A binder for this cupin domain-containing protein from Bacillales faced two chemical tasks: pairing with the polar backbone of an exposed strand, and covering the largely nonpolar face of the sheet beside it. The starting 68-residue minibinder offered a strand for the first task and helices for the second.

Target sequence: MIDATDKIRMGCMHVDAGGIVGYHQASVSQLFAVVAGEGVVKGKEDKEYRIKAGYAAYWEAGEWHETRTEAGLTAIVIEGVALNIKMKEEE

Starting binder: NFDKNGAEVTWIEVDKLSPERAEVIQRALDILERARNGEITEEVKEEILKTLEGFPKLYEFFKRALYN

Structure prediction before any mutation:
Amino acid sequence: MIDATDKIRMGCMHVDAGGIVGYHQASVSQLFAVVAGEGVVKGKEDKEYRIKAGYAAYWEAGEWHETRTEAGLTAIVIEGVALNIKMKEEE
Amino acid sequence: NFDKNGAEVTWIEVDKLSPERAEVIQRALDILERARNGEITEEVKEEILKTLEGFPKLYEFFKRALYN
Repeated sequence: MIDATDKIRMGCMHVDAGGIVGYHQASVSQLFAVVAGEGVVKGKEDKEYRIKAGYAAYWEAGEWHETRTEAGLTAIVIEGVALNIKMKEEE
Repeated sequence: NFDKNGAEVTWIEVDKLSPERAEVIQRALDILERARNGEITEEVKEEILKTLEGFPKLYEFFKRALYN
């Protein structure tokens, strides 16, 4: 369940072609839902997952992750303590 | 606190997320998930926005994100 406090924010992220949101640690749980374009996400392990419009990645607080894109993407980002939004795993 | 190269993020704060707003955001995301295959059609965008009609701040945020 999403917490009903003031601890949630939403953002619209635009990543240019060839862009990267470099490897970093999530400070709170984060949903990264792609609305246009495609990219690749990876966590602490070396395995990479493709993501595109209609798909989302979910990172728990403390998880290391990176997003990159060759052609560019637009995503909705939702962050919050104890965020519990369910979407299918990306490929 | 992290490197960004070619990435820009515009944050908006969603004041006090009530259980009602949380539920409607989840419904909007469920509709977005139906747009698999890398394309969000006009029909899907309209369905998302219709779901959000009772929540003006969320409506505007999603509209800007979907029609950017």

Nothing was measured experimentally; all structures and binding effects were computational predictions. Each variant was built on the best design so far and compared with it. Swapped residues belong to the binder, and the partners they touched belong to the target.

## Variant 1

Glu8→His/Leu29→Phe/Arg36→Gln/Phe61→Asp altered a strand residue backbone-paired with His14, a leucine against Leu31 and Ile85, an arginine against Tyr55 and Lys88, and a ring on Met10, Gly11 and Ile76. Predicted affinity decreased sharply, and no reliable complex emerged. Burying aspartate's charge on a nonpolar patch was a plausible cause.

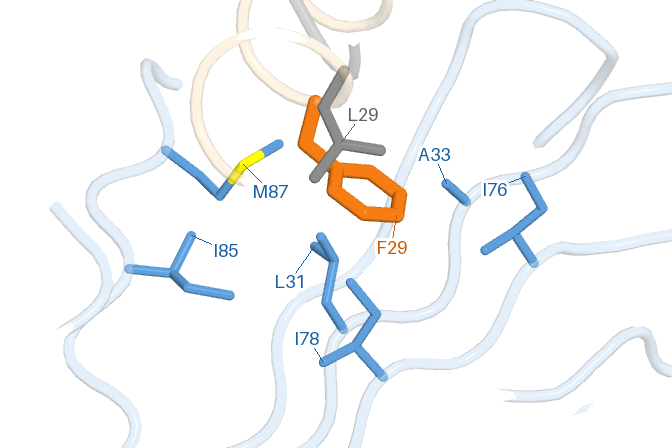
Leu29→Phe near target Leu31, Ile85 and Met87, with the old side chain gray, the new one orange and target residues blue. Only one of the repeated predictions is pictured each time, with dashes for its possible hydrogen bonds; the text counts only contacts that most of the models share.

## Variant 2

In Glu39→Ser/Phe61→Trp, the glutamate had only grazed Ala53, while the phenylalanine covered Met10, Gly11 and Ile76. The variant came out far behind in the prediction, without a dependable binding mode. Tryptophan may have been too bulky to fit between helix and sheet.

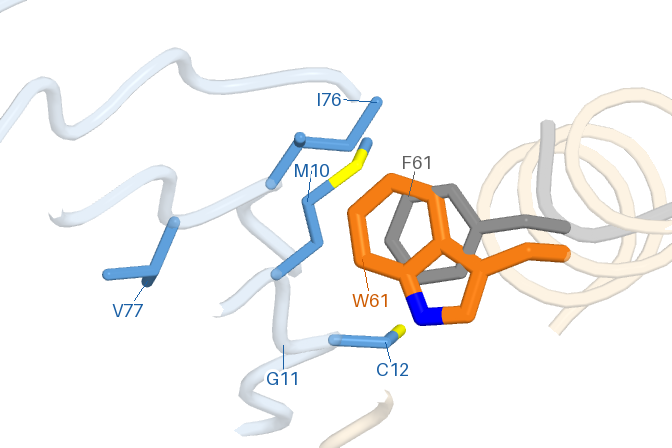
Phe61→Trp beside target Met10, Gly11, Cys12 and Ile76.

## Variant 3

Phe2→Tyr/Trp11→Phe changed one ring lying on Val21 and His24 and another spanning Arg9, Met10, Gly11, Val77 and Glu79. Predicted binding was reduced. Tyr2 lost His24, while binder Glu13 gained a salt bridge to target Lys7. Phe11 kept tryptophan's partners but probably covered them less fully.

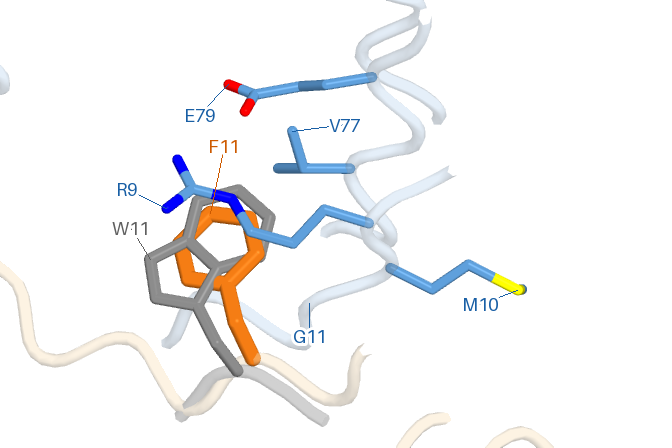
Trp11→Phe among target Arg9, Met10, Gly11, Val77 and Glu79.

## Variant 4

Glu8→Asn/Glu33→Lys replaced the backbone partner of His14 and a helix residue that lay against Met87 and Lys88, hydrogen-bonding to the latter's backbone. Predicted affinity decreased. Asn8 stayed paired, but Lys33 retained only Met87, perhaps repelled by the target's lysine. Binder Phe2 also lost target His24, and binder Asp3 its bond to Gly22.

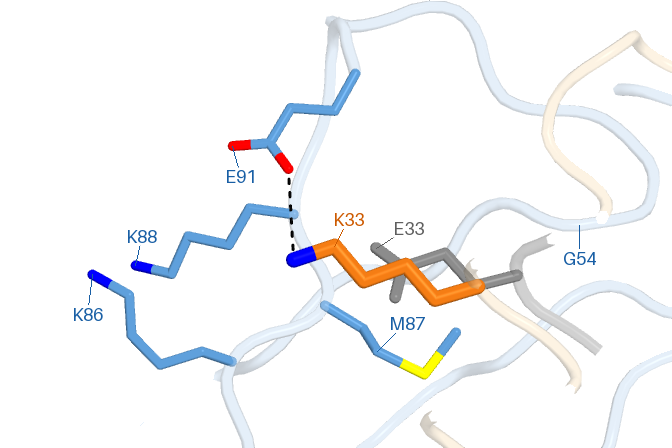
Glu33→Lys near target Met87 and Lys88.

## Variant 5

Asn5→Ser/Leu17→Phe involved loop residues that bonded to the backbone of Ile20 and rested on Ile8, respectively. This pair came out behind in the prediction. Both interactions survived, and the loss of target Val21 by binder Phe2 offered only a partial explanation.

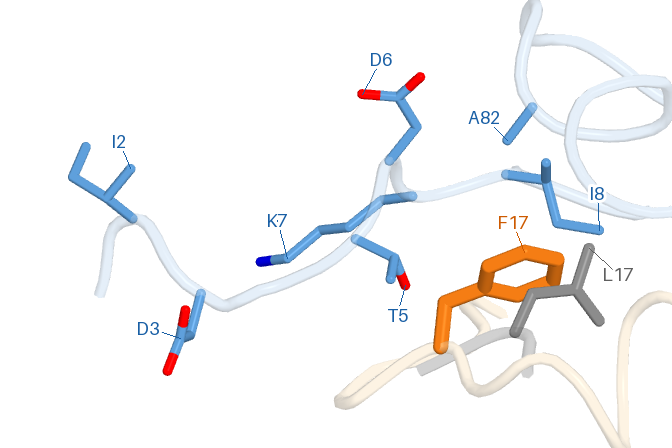
Leu17→Phe beside target Asp6, Lys7 and Ile8.

## Variant 6

Phe2→Tyr/Phe61→Ile exchanged the ring on Val21 and His24 and the ring on Met10, Gly11 and Ile76. Predicted binding was essentially unchanged, and the starting design stayed. Tyr2 kept both partners this time. Ile61 gave up Ile76, binder Ile40 left target Ala53, and binder Arg64 reached target Cys12. Position 61 apparently did not require an aromatic ring.

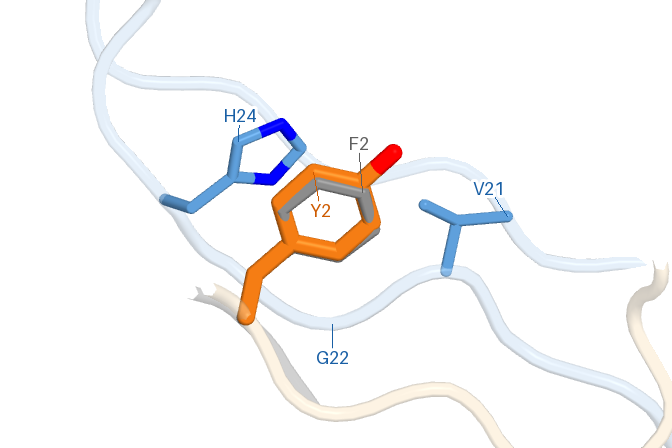
Phe2→Tyr beside target Val21, Gly22 and His24.

## Variant 7

Before Phe2→Asp/Trp11→Phe/Arg36→Tyr/Asn37→Glu, Phe2 lay on Val21 and His24, Trp11 on the patch around Val77, and Arg36 on Tyr55 and Lys88; Asn37 brushed Lys52. The prediction placed the variant behind. Asp2 and Tyr36 found no lasting partners, and binder Asp3 lost its bond to target Gly22. Phe11 again kept its neighbors. Lost nonpolar cover probably contributed.

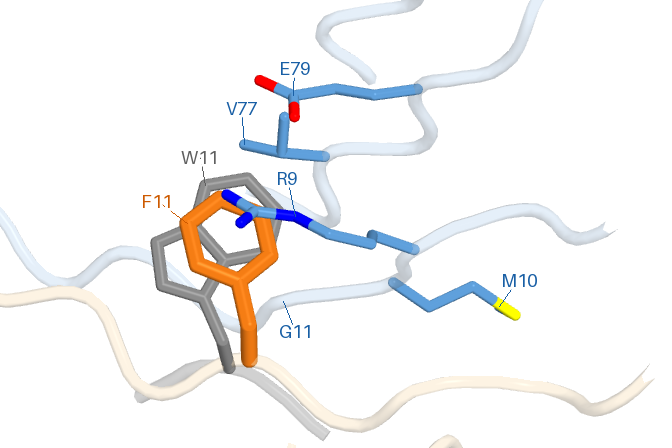
Trp11→Phe against target Arg9, Gly11, Val77 and Glu79.

## Variant 8

Leu32→Met/Phe61→Tyr changed the residues covering Val35 and the Met10, Gly11 and Ile76 patch. Predicted affinity fell steeply, and the model could not place the binder confidently. Tyrosine's hydroxyl may have lacked room or a hydrogen-bond partner, though the methionine could share responsibility.

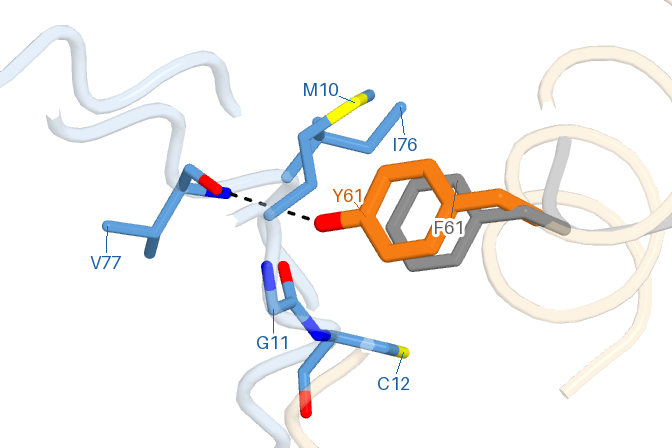
Phe61→Tyr beside target Met10, Gly11, Cys12 and Ile76.

## Variant 9

Glu33→Pro/Arg36→Pro/Ile40→Phe/Phe61→His replaced two neighbors of Lys88, an isoleucine on Val35 and Ala53, and the ring over Met10. Predicted binding was greatly reduced, with no trustworthy arrangement. Proline, which lacks a backbone NH, could have disrupted the helix at 33, and histidine was probably too polar at 61.

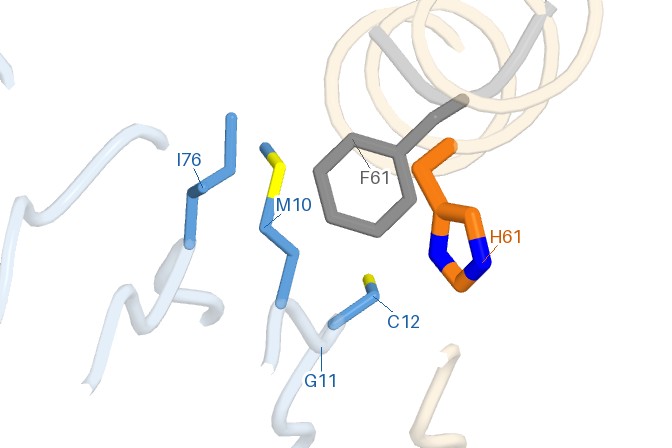
Phe61→His beside target Met10, Gly11, Cys12 and Ile76.

## Variant 10

Glu8→Gln/Phe61→Ala revisited the backbone partner of His14 and the cover over Met10, Gly11 and Ile76. It came out behind in the prediction. Gln8 remained paired, but Ala61 reached only Met10. New contacts from binder Arg36 and Arg64 to target Gly54 and Cys12 seemingly could not offset the vacated space.

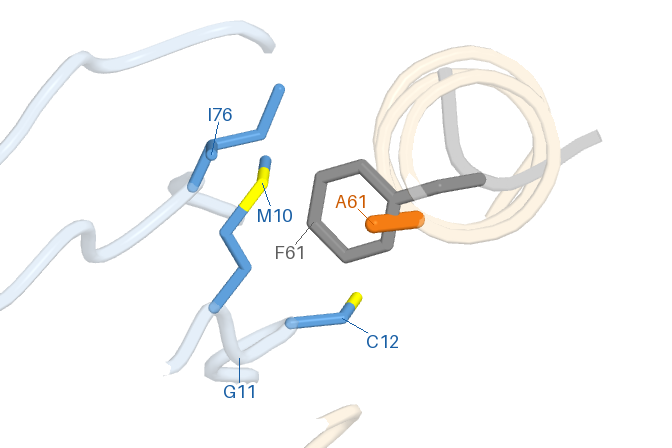
Phe61→Ala near target Met10, Gly11 and Ile76.

## Variant 11

Phe2→Pro/Asp3→Pro/Asn5→Lys/Phe61→Leu altered the loop that touched Val21 and His24 and backbone-bonded to Gly22 and Ile20, along with the ring over Met10, Gly11 and Ile76. Predicted affinity increased, making this the best design so far. The loop kept its interactions, and Pro3 also nestled against Gly22. Leu61 added Cys12 to phenylalanine's partners, while binder Ile25 reached target Met10. A stiffer loop and a better-fitting leucine were both plausible reasons.

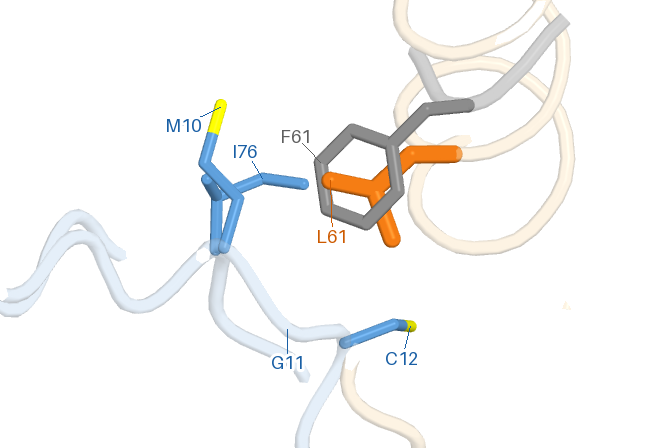
Phe61→Leu against target Met10, Gly11, Cys12 and Ile76.

## Variant 12

Glu13→Pro/Ala22→Glu/Leu61→Arg/Ala65→Met replaced a salt bridge to Lys7, an alanine on Ile2, and two helix residues meeting Ile76. Predicted binding dropped drastically, leaving no credible complex. Arginine likely forced charge into the nonpolar interface, and proline may have distorted the strand.

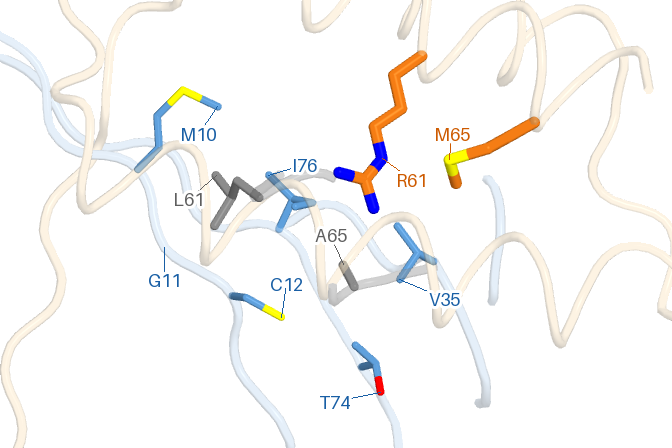
Leu61→Arg/Ala65→Met, laid onto the earlier design's pose, near target Met10, Val35 and Ile76.

## Variant 13

In Pro19→Gln/Ala22→Leu, the proline had no lasting target partner and the alanine rested on Ile2. Predicted affinity decreased. Gln19 stayed clear of the target, and Leu22, despite its size, merely grazed Ile2. The contacts said little more about why.

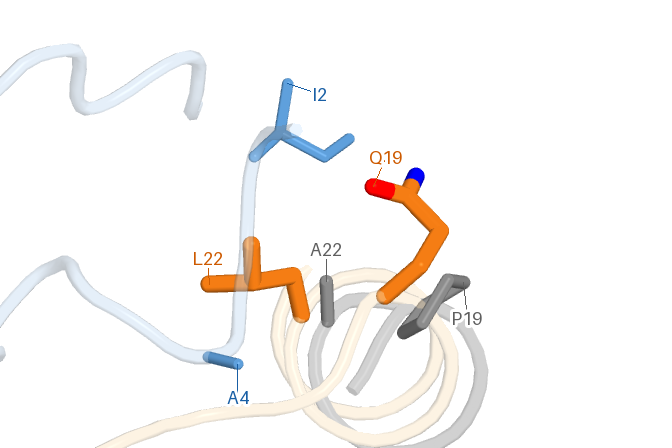
Pro19→Gln/Ala22→Leu near target Ile2 and Ala4.

## Variant 14

Gly6→Val/Ile25→Leu/Arg36→Tyr/Phe62→Lys changed a backbone partner of Asp16, an isoleucine on Ile2 and Met10, an arginine hydrogen-bonded around Gly54 and Lys88, and a ring on Met10 and Ile76. The variant finished far behind in the prediction, with its placement uncertain. Lysine probably suited the greasy patch poorly, and valine may have resisted a backbone shape open to glycine.

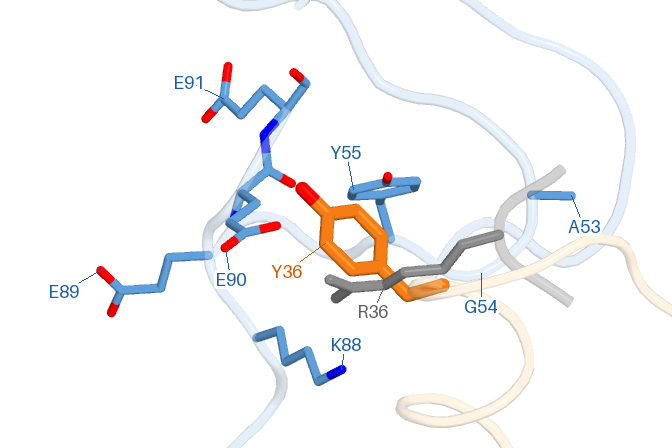
Arg36→Tyr, laid onto the earlier design's pose, near target Gly54, Tyr55 and Lys88.

## Variant 15

Lys4→Leu/Val14→Ile replaced a lysine that skimmed Ile20 and Val21 and a valine that paired with and leaned on Ile8. Predicted binding was improved, and both swaps were carried forward. Leu4 settled on Val21, while Ile14 kept Ile8 and extended to Met10. Added nonpolar burial apparently outweighed the hydrogen bonds that binder Arg36 lost to target Gly54 and Lys88.

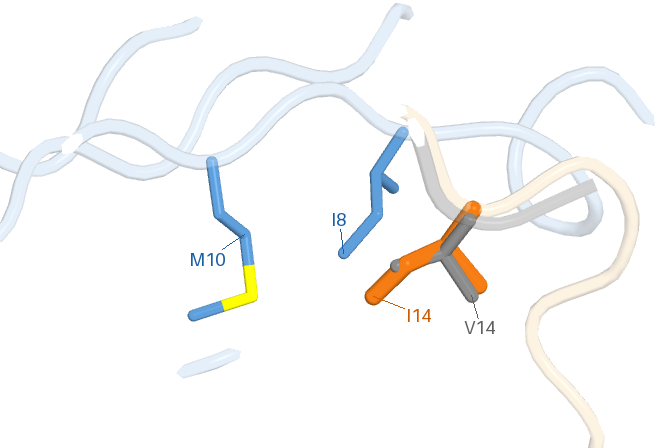
Val14→Ile beside target Ile8 and Met10.

## Variant 16

Pro3→Asp/Glu8→Pro/Leu32→Phe/Leu61→Phe altered the backbone partners of Gly22 and His14, a leucine on Val35 and Met87, and the leucine over Met10. Predicted affinity decreased greatly. Phe32 spread across more of the target and Phe61 kept leucine's partners, but Asp3 disengaged and Pro8 lost its pairing. Backbone bonds from binder Gly6 and Thr10 to target Asp16 and Cys12 vanished too, suggesting that proline had unzipped the strand.

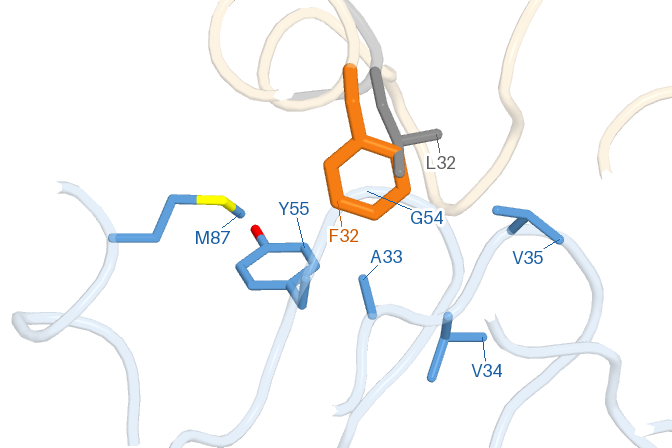
Leu32→Phe among target Ala33, Val35, Tyr55 and Met87.

## Variant 17

Ile12→Ala/Leu61→Glu changed two residues resting on Met10, the leucine also covering Gly11, Cys12 and Ile76. The prediction put this variant far behind. Ala12 kept only its backbone bond, Glu61 touched only Met10, and binder Ile25 lost that methionine. Stripping its nonpolar cover while bringing in a charge was the likely cost.

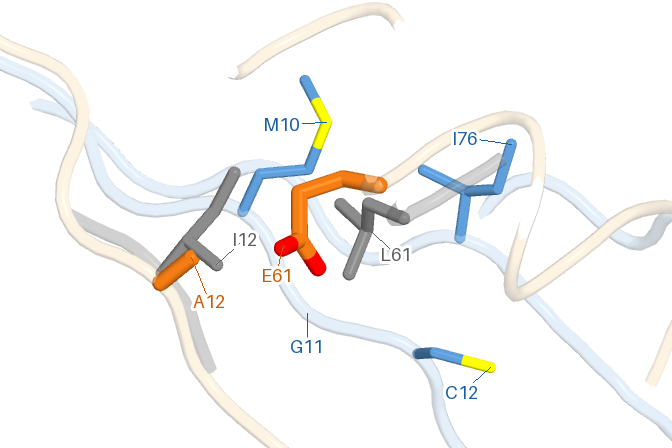
Ile12→Ala/Leu61→Glu around target Met10, Gly11, Cys12 and Ile76.

## Variant 18

Ile25→Pro/Asn68→Pro replaced a helix residue on Met10 and Ile85 and a terminal residue that brushed His14. Predicted binding was much reduced. Pro25 met Ile8 instead, and Pro68 had no lasting partner. Binder Ile14 lost target Met10, while binder Leu29 and Leu32 found new neighbors, suggesting that a proline-distorted helix had shifted.

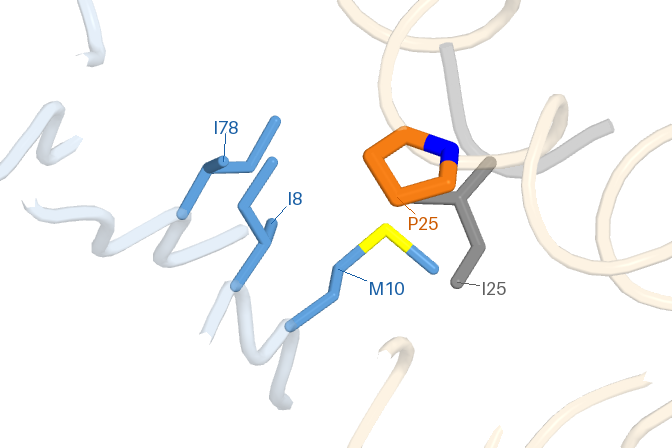
Ile25→Pro, with the old binder laid onto the new pose, near target Ile8, Met10 and Ile78.

## Variant 19

Ala7→Val/Glu8→Thr changed adjacent strand residues, one lying on Val15 and the other backbone-paired with His14. The variant came out ahead in the prediction and was kept. Val7 added Met13 and Thr8 preserved the pairing, although binder Pro3 lost target His24. Both new residues are β-branched and favor strands, so better preorganization may have accompanied the extra packing.

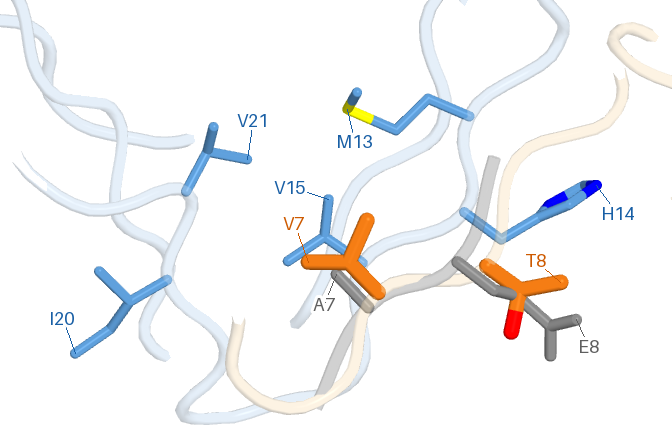
Ala7→Val/Glu8→Thr beside target Met13, His14 and Val15.

## What the target wants

Variant 19 was the best design overall, with a confidently modelled interface and predicted binding far above the start. It carried Phe2→Pro/Asp3→Pro/Lys4→Leu/Asn5→Lys/Ala7→Val/Glu8→Thr/Val14→Ile/Phe61→Leu.

Final binder: NPPLKGVTVTWIEIDKLSPERAEVIQRALDILERARNGEITEEVKEEILKTLEGFPKLYELFKRALYN

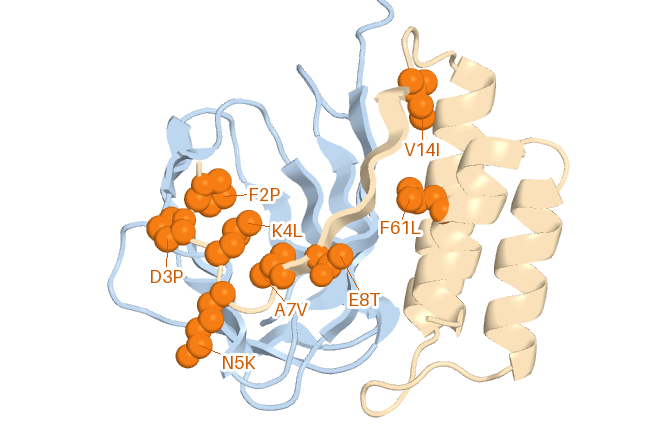
The final complex, with the target pale blue, the binder pale orange and side chains differing from the start as orange spheres.

The predictions favored unbroken backbone pairing from binder positions 3, 5, 6, 8, 10, 12 and 14 to target Gly22, Ile20, Asp16, His14, Cys12, Met10 and Ile8. The preferred binder had prolines at 2 and 3, leucine at 4, β-branched residues at 7 and 8, and a large ring at 11.

They also favored enclosing target Met10 and Ile76 with nonpolar side chains, drawn from binder Ile12, Ile14, Ile25, Leu61 and Phe62. At 61, a medium hydrophobic residue suited best: leucine appeared in the top design, while phenylalanine and isoleucine were tolerated. At the rim, binder Leu32 covered target Val35, and binder Glu33 complemented target Lys88.

The predictions argued against charged, polar, tiny or oversized residues at binder position 61, charge at 62, and proline within the paired strand or the body of the first helix. Because swaps always came in groups, each of these preferences remained an inference.